A nanobody against replication protein A from Methanococcus maripaludis

The starting design was a 117-residue nanobody, modelled with its CDRs and one face of its framework against replication protein A, a single-stranded DNA-binding protein. All structures and effects described here came from computation, not experiment.

Target sequence: MNYKISELMPNLSGTINAEVVAAYPKKEFSRKDGTKGQLKSLFLKDDTGSIRGTLWNELADFEVKKGDIAEVSGYVKQGYSGLEISVDNIGIIEKSLEHHHHHH

Starting design, numbered sequentially along the chain: QVQLQESGGGLVQAGGSLRLSCAASGSISRIKAMGWYRQAPGKQRELVAVITRRGTNYADSVKGRFTISRDNAKNTVYLQMDSLRPEDTAVYYCNAGVVEARPQNYWGQGTQVTVSS

The predicted pose of the binder on its target:
């Protein structure tokens, strides 16, 4: 089921269509067992609200830019600042001009 | 602020049915979603069903057995539970998702459902 951001609830798995308001640089981290992980944070909005999304590990390499319209699927959890979505799958519905060039 | 009151829990034999109710009061015009959660002893609280103005969704473990519905005139959400199994035994909680400046969630106090084998 596709949701509006305002309809999201804790522990829900669902899909939203949202604009990428910000795509933060990829970060690397070390786990307790010595293995490496990575993440990329997104700030997403639709006409009803906004939510932070996290692209974990291999998804952090996904090319996404501010202004892209994305279909985002994942697990919703209660975070420190409100609900967050841990992304399982992402696809770009509409690319921004900024996606290919930085001329605006 | 939103207040939620669950009712309809109880003891039922496996294969039986129960209907839970969740009546909402207060600032109900800002409710965007309502849902049922459950928590069995020693387990994490899990989402069972959600209803929005756009549709419904269910946990895989209850699909085809449970039905969520809403009576807008009574501001009440229902969970019809059919073909109950002992593993459905839990405290069931109603939740309302409300959006003001930020998303907020309001919880009921819970109602016990016990399914005997």
């Amino acid at each position: 089921m596709n949701y509006k951001i305002s309809e999201l609830m804790p522990n829900l798995s669902g899909t939203i269509n949202a604009e990428v308001v910000a795509a933060y640089p990829k970060k690397e981290f070390s786990r307790k067992d010595g293995t490496k992980g990575q993440l990329k944070s997104l700030f997403l909005k639709d006409d009803t609200g906004s939510i932070r999304g996290t692209l974990w590990n291999e998804l952090a390499d996904f090319e996404v830019k501010k202004g892209d319209i994305a279909e985002v699927s994942g697990y919703v959890k209660q975070g420190y600042s409100g609900l967050e979505i841990s992304v399982d799958n992402i696809g770009i519905i509409e690319k921004s001009l900024e996606h290919h060039h930085h001329h605006h | 602020q939103v207040q939620l009151q669950e009712s309809g829990g109880g003891l039922v034999q496996a294969g039986g049915s129960l209907r839970l109710s969740c009546a909402a009061s207060g600032s109900i015009s800002r409710i965007k979603a309502m849902g049922w959660y459950r928590q069995a002893p020693g387990k994490q609280r899990e989402l069972v069903a959600v209803i929005t103005r756009r549709g419904t969704n269910y946990a895989d473990s209850v699909k085809g057995r449970f039905t969520i519905s809403r009576d807008n005139a009574k501001n009440t959400v229902y969970l019809q539970m059919d073909s109950l199994r002992p593993e459905d035994t839990a405290v069931y909680y109603c939740n309302a998702g409300v959006v003001e400046a930020r998303p907020q969630n309001y919880w009921g106090q819970g109602t016990q459902v016990t399914v005997s084998s």

The nanobody lay along the target's N-terminal stretch. In CDR2, R54 formed a salt bridge with target E7 and a hydrogen bond to the backbone of N2, T52 rested on Y3 and E7, and N57 hydrogen-bonded to Y3. Binder K32 and V99 flanked S6 in the target's short helix, while A33, V50 and N95 gathered around target M9. Further along, framework residues Y37, R45 and L47, with N105 of CDR3, covered the target's P10 to L12.

The first step combined T52V and V99P, and with both made, predicted binding was poorer. Binder T52 had lain against target Y3 and E7, and V99 against S6, but the variant could not be placed reliably. Valine removes threonine's hydroxyl and proline constrains the CDR3 backbone; this step could not separate their effects, and neither was kept.

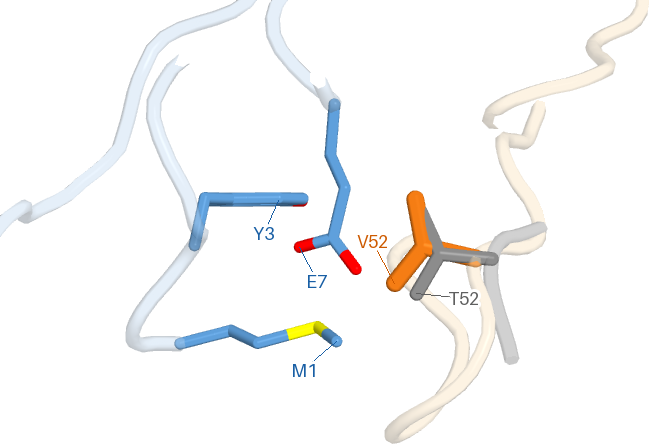
T52V near target M1, Y3 and E7, with the old side chain gray, the new one orange and target residues blue, as in all the close-ups. Only one of the repeated predictions is pictured each time, with dashes for its possible hydrogen bonds; some don't hold up in repeat predictions, and the text doesn't count them.

For K32R with E100G, the model suggested enhanced recognition of the target. Arginine kept the lysine's contact with target S6. Binder E100 had found no steady partner, whereas glycine brushed target T48 and G49, and the neighbouring A101 gained a backbone hydrogen bond to S50. A more flexible CDR3 may have reached that strand more easily, although the credit belongs to the pair. Some packing around target M9 and L12 was lost, but this became the best design so far.

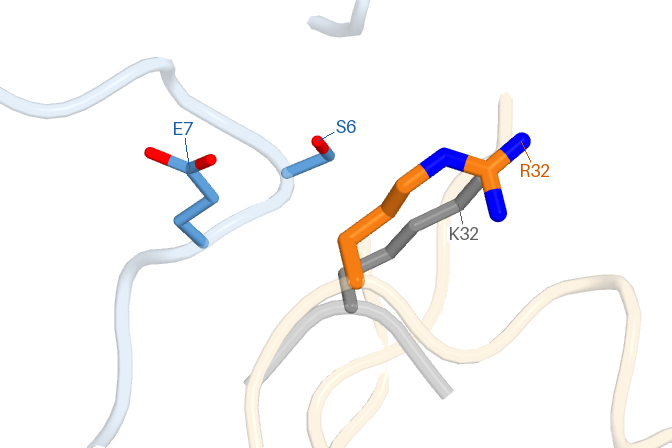
K32R beside target S6 and E7.

As a result of T56Y, predicted affinity fell steeply. This CDR2 threonine had only grazed target M1, yet with tyrosine there the complex had no dependable arrangement. So slight a contact does not explain the loss; the threonine may have mattered for the loop's shape.

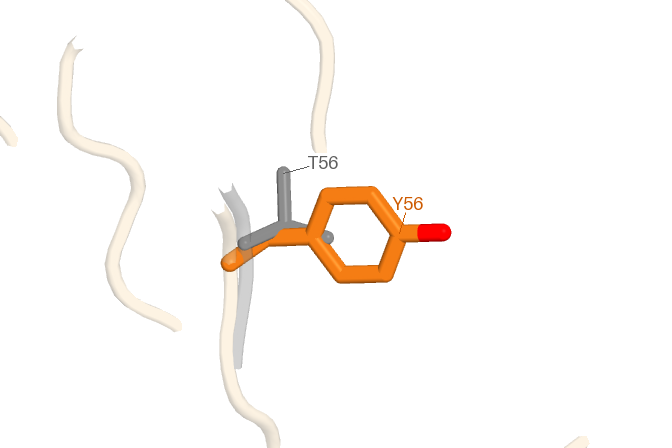
T56Y, with no target residue close enough to be drawn.

With R54Q and G97T, binding was expected to be much poorer. Glutamine lacks the charge that binder R54 used to pair with target E7, and threonine added a branched side chain where G97 had skimmed S6 and M9. Losing the charge or crowding the surface could each explain why no convincing complex emerged.

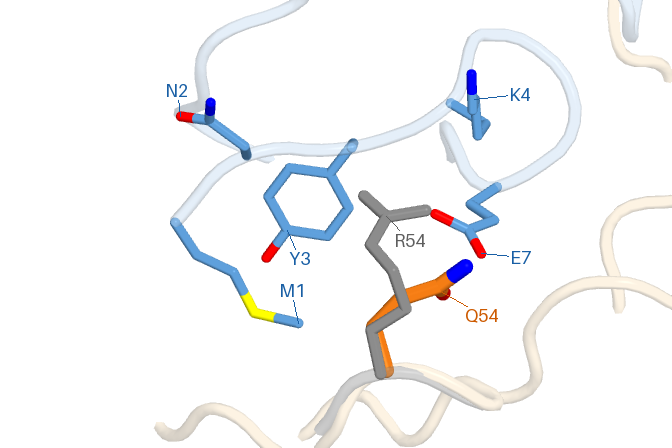
R54Q, laid onto the earlier design's pose, with target M1, N2, Y3, K4 and E7.

The model suggested that R102P left recognition about the same. The CDR3 arginine had no steady contact, while proline settled against target G82 and L83. Binder P103 reached S6, and A33 and N95 returned to M9. Against that, Y37 lost its packing with target P10, and the backbone hydrogen bonds from R45 to N11 and from A101 to S50 disappeared. The gains and losses apparently cancelled, and R102 stayed.

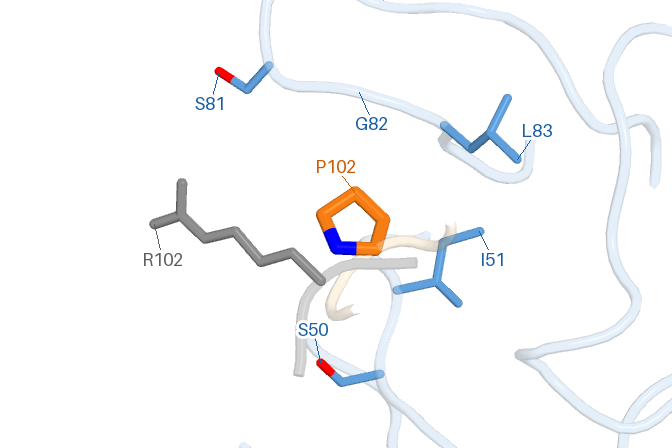
R102P with target S50, I51, S81, G82 and L83.

After T56L, computed affinity dropped sharply. The threonine's faint contact with target M1 gave way to a complex that could not be modelled with confidence. Leucine and tyrosine are both larger and more hydrophobic than threonine, which suggested that this CDR2 position suited a small polar residue.

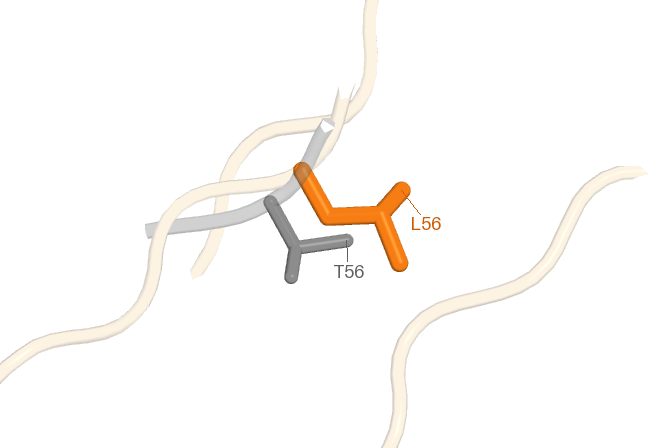
T56L, with no target residue near enough to show.

When T52V was made together with N57D, predicted binding was better. Valine, close to threonine in shape, kept the contacts with target Y3 and E7, and its methyl groups plausibly suited the aromatic ring. Aspartate gave up the asparagine's hydrogen bond to Y3 and made only light contact, while binder A33 and N95 regained target M9. Both mutations were carried forward, with neither isolated as the cause. In hindsight, V99P was the likelier problem in the first step.

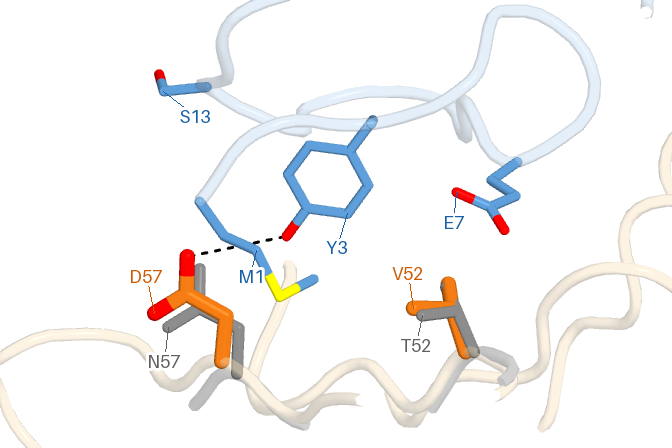
T52V and N57D with target M1, Y3, E7 and S13.

For G55W with N95F, the model suggested badly hindered recognition. Binder G55 had sat at the fringe near target M1, and N95 had lain directly against M9. With the large aromatics in place, the nanobody found no reliable position. Tryptophan may have strained the CDR2 turn, or phenylalanine may have taken the room M9 needed.

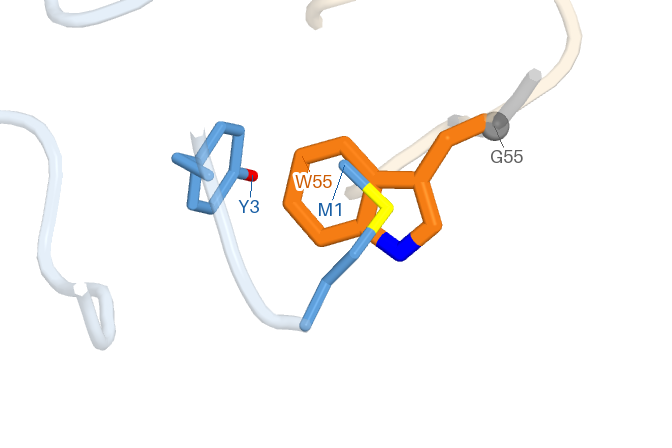
G55W, laid onto the earlier design's pose, near target M1 and Y3.

Following R32T and N95M, predicted affinity decreased greatly. Binder R32 had by then been touching both S6 and E7 of the target; threonine kept S6 and hydrogen-bonded to its backbone, but no longer reached E7. Methionine met target M9, as asparagine had. These modest changes hardly explain so large a drop, though removing a positive charge near E7 may have contributed.

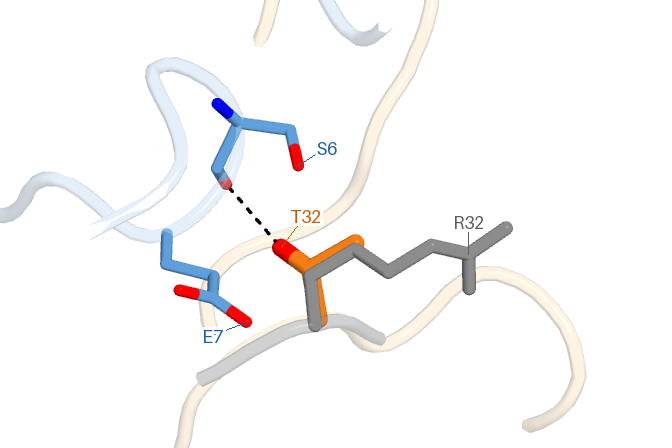
R32T beside target S6 and E7.

With D57P and A96L, binding was likely to be far poorer. Binder D57 had only a glancing contact with target Y3, as did A96 with M9, and the variant's placement was uncertain. Proline removes a backbone hydrogen-bond donor and leucine adds bulk at the base of CDR3, so either might have disturbed the nanobody's own structure.

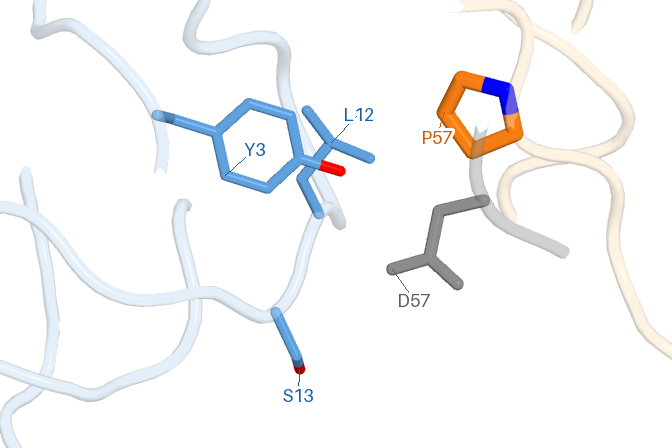
D57P with target Y3, L12 and S13.

The model suggested that G55R with V99N hindered recognition. Arginine made more contact than glycine had, lying against target M1 and hydrogen-bonding to the backbone of N2, while asparagine loosened the valine's hold on S6. Binder R102 gained a hydrogen bond to the backbone of target S81, and Y37 shifted its packing from M9 to N11. The new contacts evidently did not compensate, perhaps for losing a hydrophobic side chain at 99 or glycine's freedom at 55.

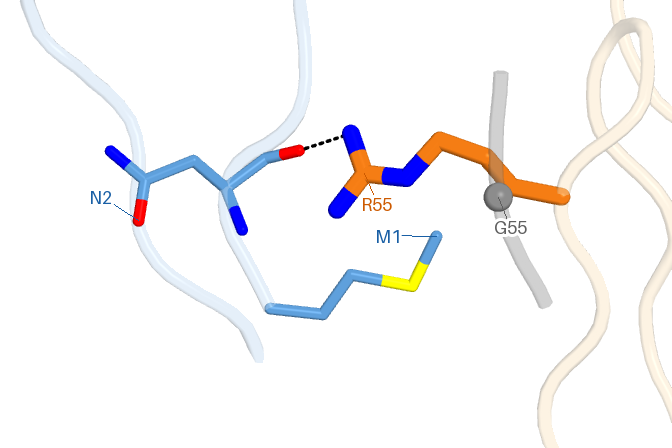
G55R with target M1 and N2.

As a result of G35Y and D57Y, computed affinity fell a long way. Binder G35 and D57 had lightly touched target M9 and Y3, respectively, and no trustworthy complex was found with the tyrosines. The glycine may have been providing space for M9, which a ring would fill, though D57Y could also have been responsible.

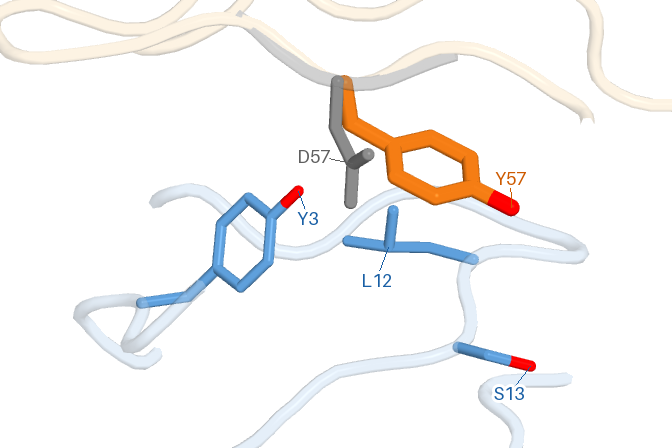
D57Y, laid onto the earlier design's pose, with target Y3, L12 and S13.

When R32E and G35N were made, predicted binding was much poorer, with no well-defined placement on the target. The first put a negative charge where arginine had met target S6 and the acidic E7, inviting repulsion. The second again added a side chain near M9. Both were plausible causes.

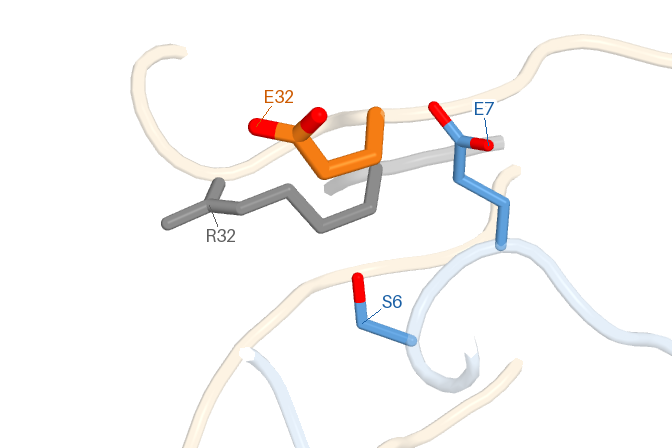
R32E beside target S6 and E7.

The model suggested that V52E alone severely hindered recognition. Valine had nestled against target Y3 and E7, and with glutamate the complex could no longer be placed with confidence. A carboxylate there would probably be partly buried beside the ring and close to the like charge of E7. Threonine and valine, both compact and neutral, posed neither problem.

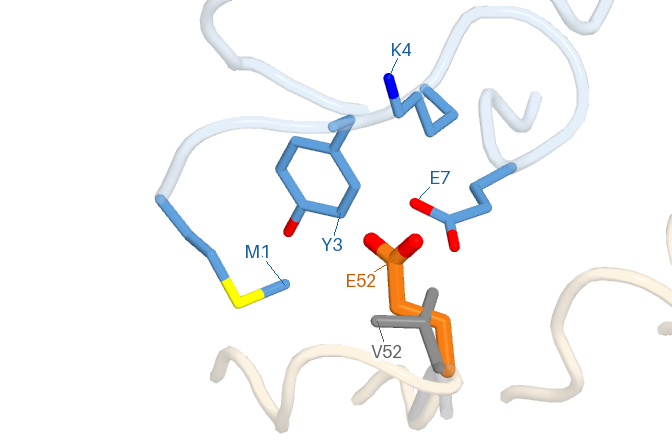
V52E, laid onto the earlier design's pose, with target M1, Y3, K4 and E7.

After A33L and N95F, predicted affinity decreased steeply. Binder A33 had contacted target E7 and M9, and N95 had met M9 as well; enlarging both left no credible binding arrangement. Hydrophobic residues might seem natural partners for methionine, but the space was probably too tight. Every larger residue tried at 95 had now fared poorly, though always alongside another mutation.

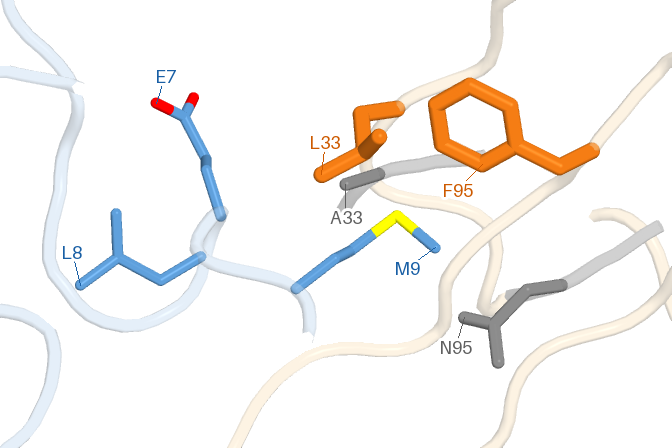
A33L and N95F with target E7, L8 and M9.

With V99L alone, binding was predicted to be better. Valine had leaned on target S6, whereas the longer leucine reached T48, and binder R102 now lay against target F43. Leucine's reach probably helped seat CDR3 on this neighbouring patch while keeping the position hydrophobic. The mutation joined the best design so far.

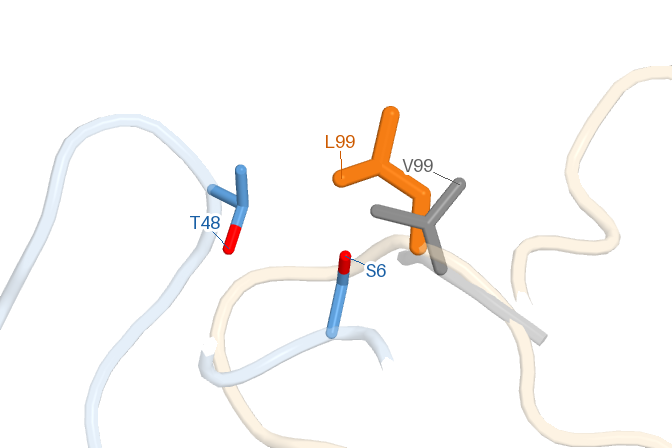
V99L with target S6 and T48.

The model suggested that R102M enhanced recognition. Methionine retained the arginine's contact with target F43 and added one with S50. Its flexible, uncharged side chain probably suited the aromatic ring better than arginine, whose charge had no salt-bridge partner, and offered reach that the earlier proline lacked. It was carried forward.

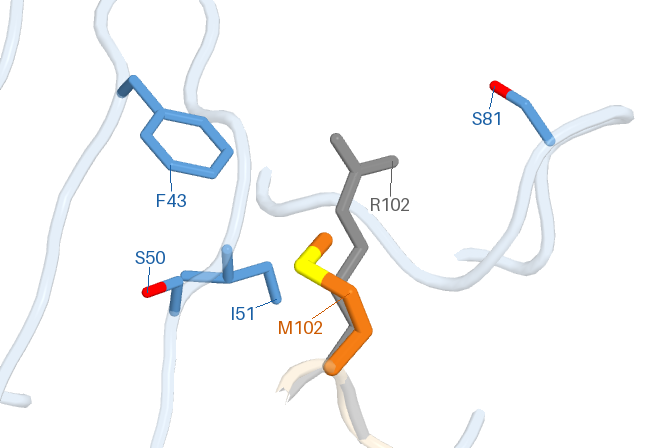
R102M with target F43, S50, I51 and S81.

As a result of G55D, computed affinity decreased. Aspartate lay more fully against target M1 than glycine had, but binder R54 lost both its salt bridge to E7 and its hydrogen bond to the N2 backbone, and V50 left M9. Binder R53 took over the salt bridge, R32 touched E7 and A33 touched M9, apparently without making up the difference. Replacing the glycine seems to have rearranged CDR2, and G55 was retained.

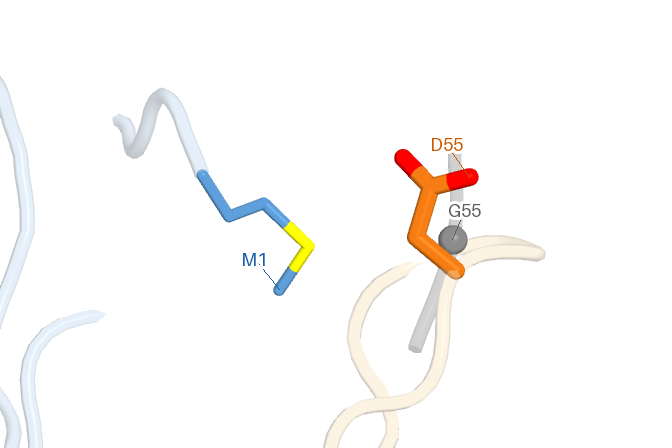
G55D beside target M1.

The best design overall carried K32R, T52V, N57D, V99L, E100G and R102M. Its predicted binding was far better than that of the starting design, and its interface was modelled with confidence.

Final design: QVQLQESGGGLVQAGGSLRLSCAASGSISRIRAMGWYRQAPGKQRELVAVIVRRGTDYADSVKGRFTISRDNAKNTVYLQMDSLRPEDTAVYYCNAGVLGAMPQNYWGQGTQVTVSS

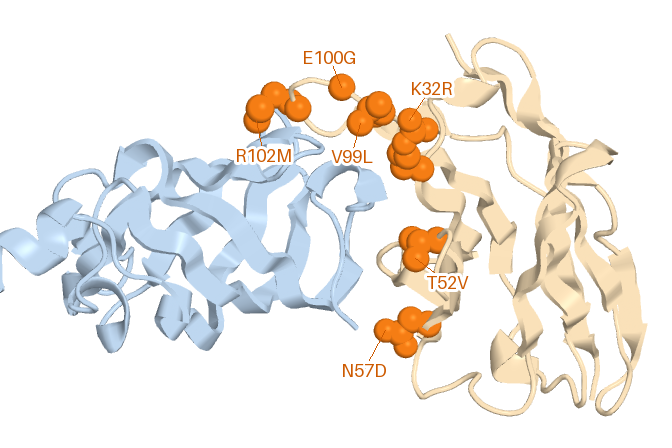
The whole final complex, with the target pale blue, the binder pale orange and the side chains that differ from the start as orange spheres.

Taken together, the predictions favored a binder that covered the target's N-terminal stretch and extended CDR3 onto the adjacent strands. Around target Y3, S6 and E7, they favored arginines at binder positions 32 and 54, the latter bridging to E7, and a compact neutral residue at 52. Target M9 to L12 was held by binder Y37, R45, L47, V50 and N105, with small residues at 33, 35 and 95 probably leaving room for the methionine. In CDR3, the clearest individual gains came from flexible hydrophobic side chains, leucine at 99 against target T48 and methionine at 102 against F43 and S50. Beside them, binder G100 accompanied a backbone hydrogen bond from A101 to target S50, and P103 rested on I5 and L83.

The predictions argued against glutamate at 52, bulky residues at 56 and replacing the glycine at 55, even when the replacement added contacts. Less certainly, because those mutations came in pairs, they also argued against removing the positive charge at 32 or 54, putting proline at 57 or 99, and crowding target M9.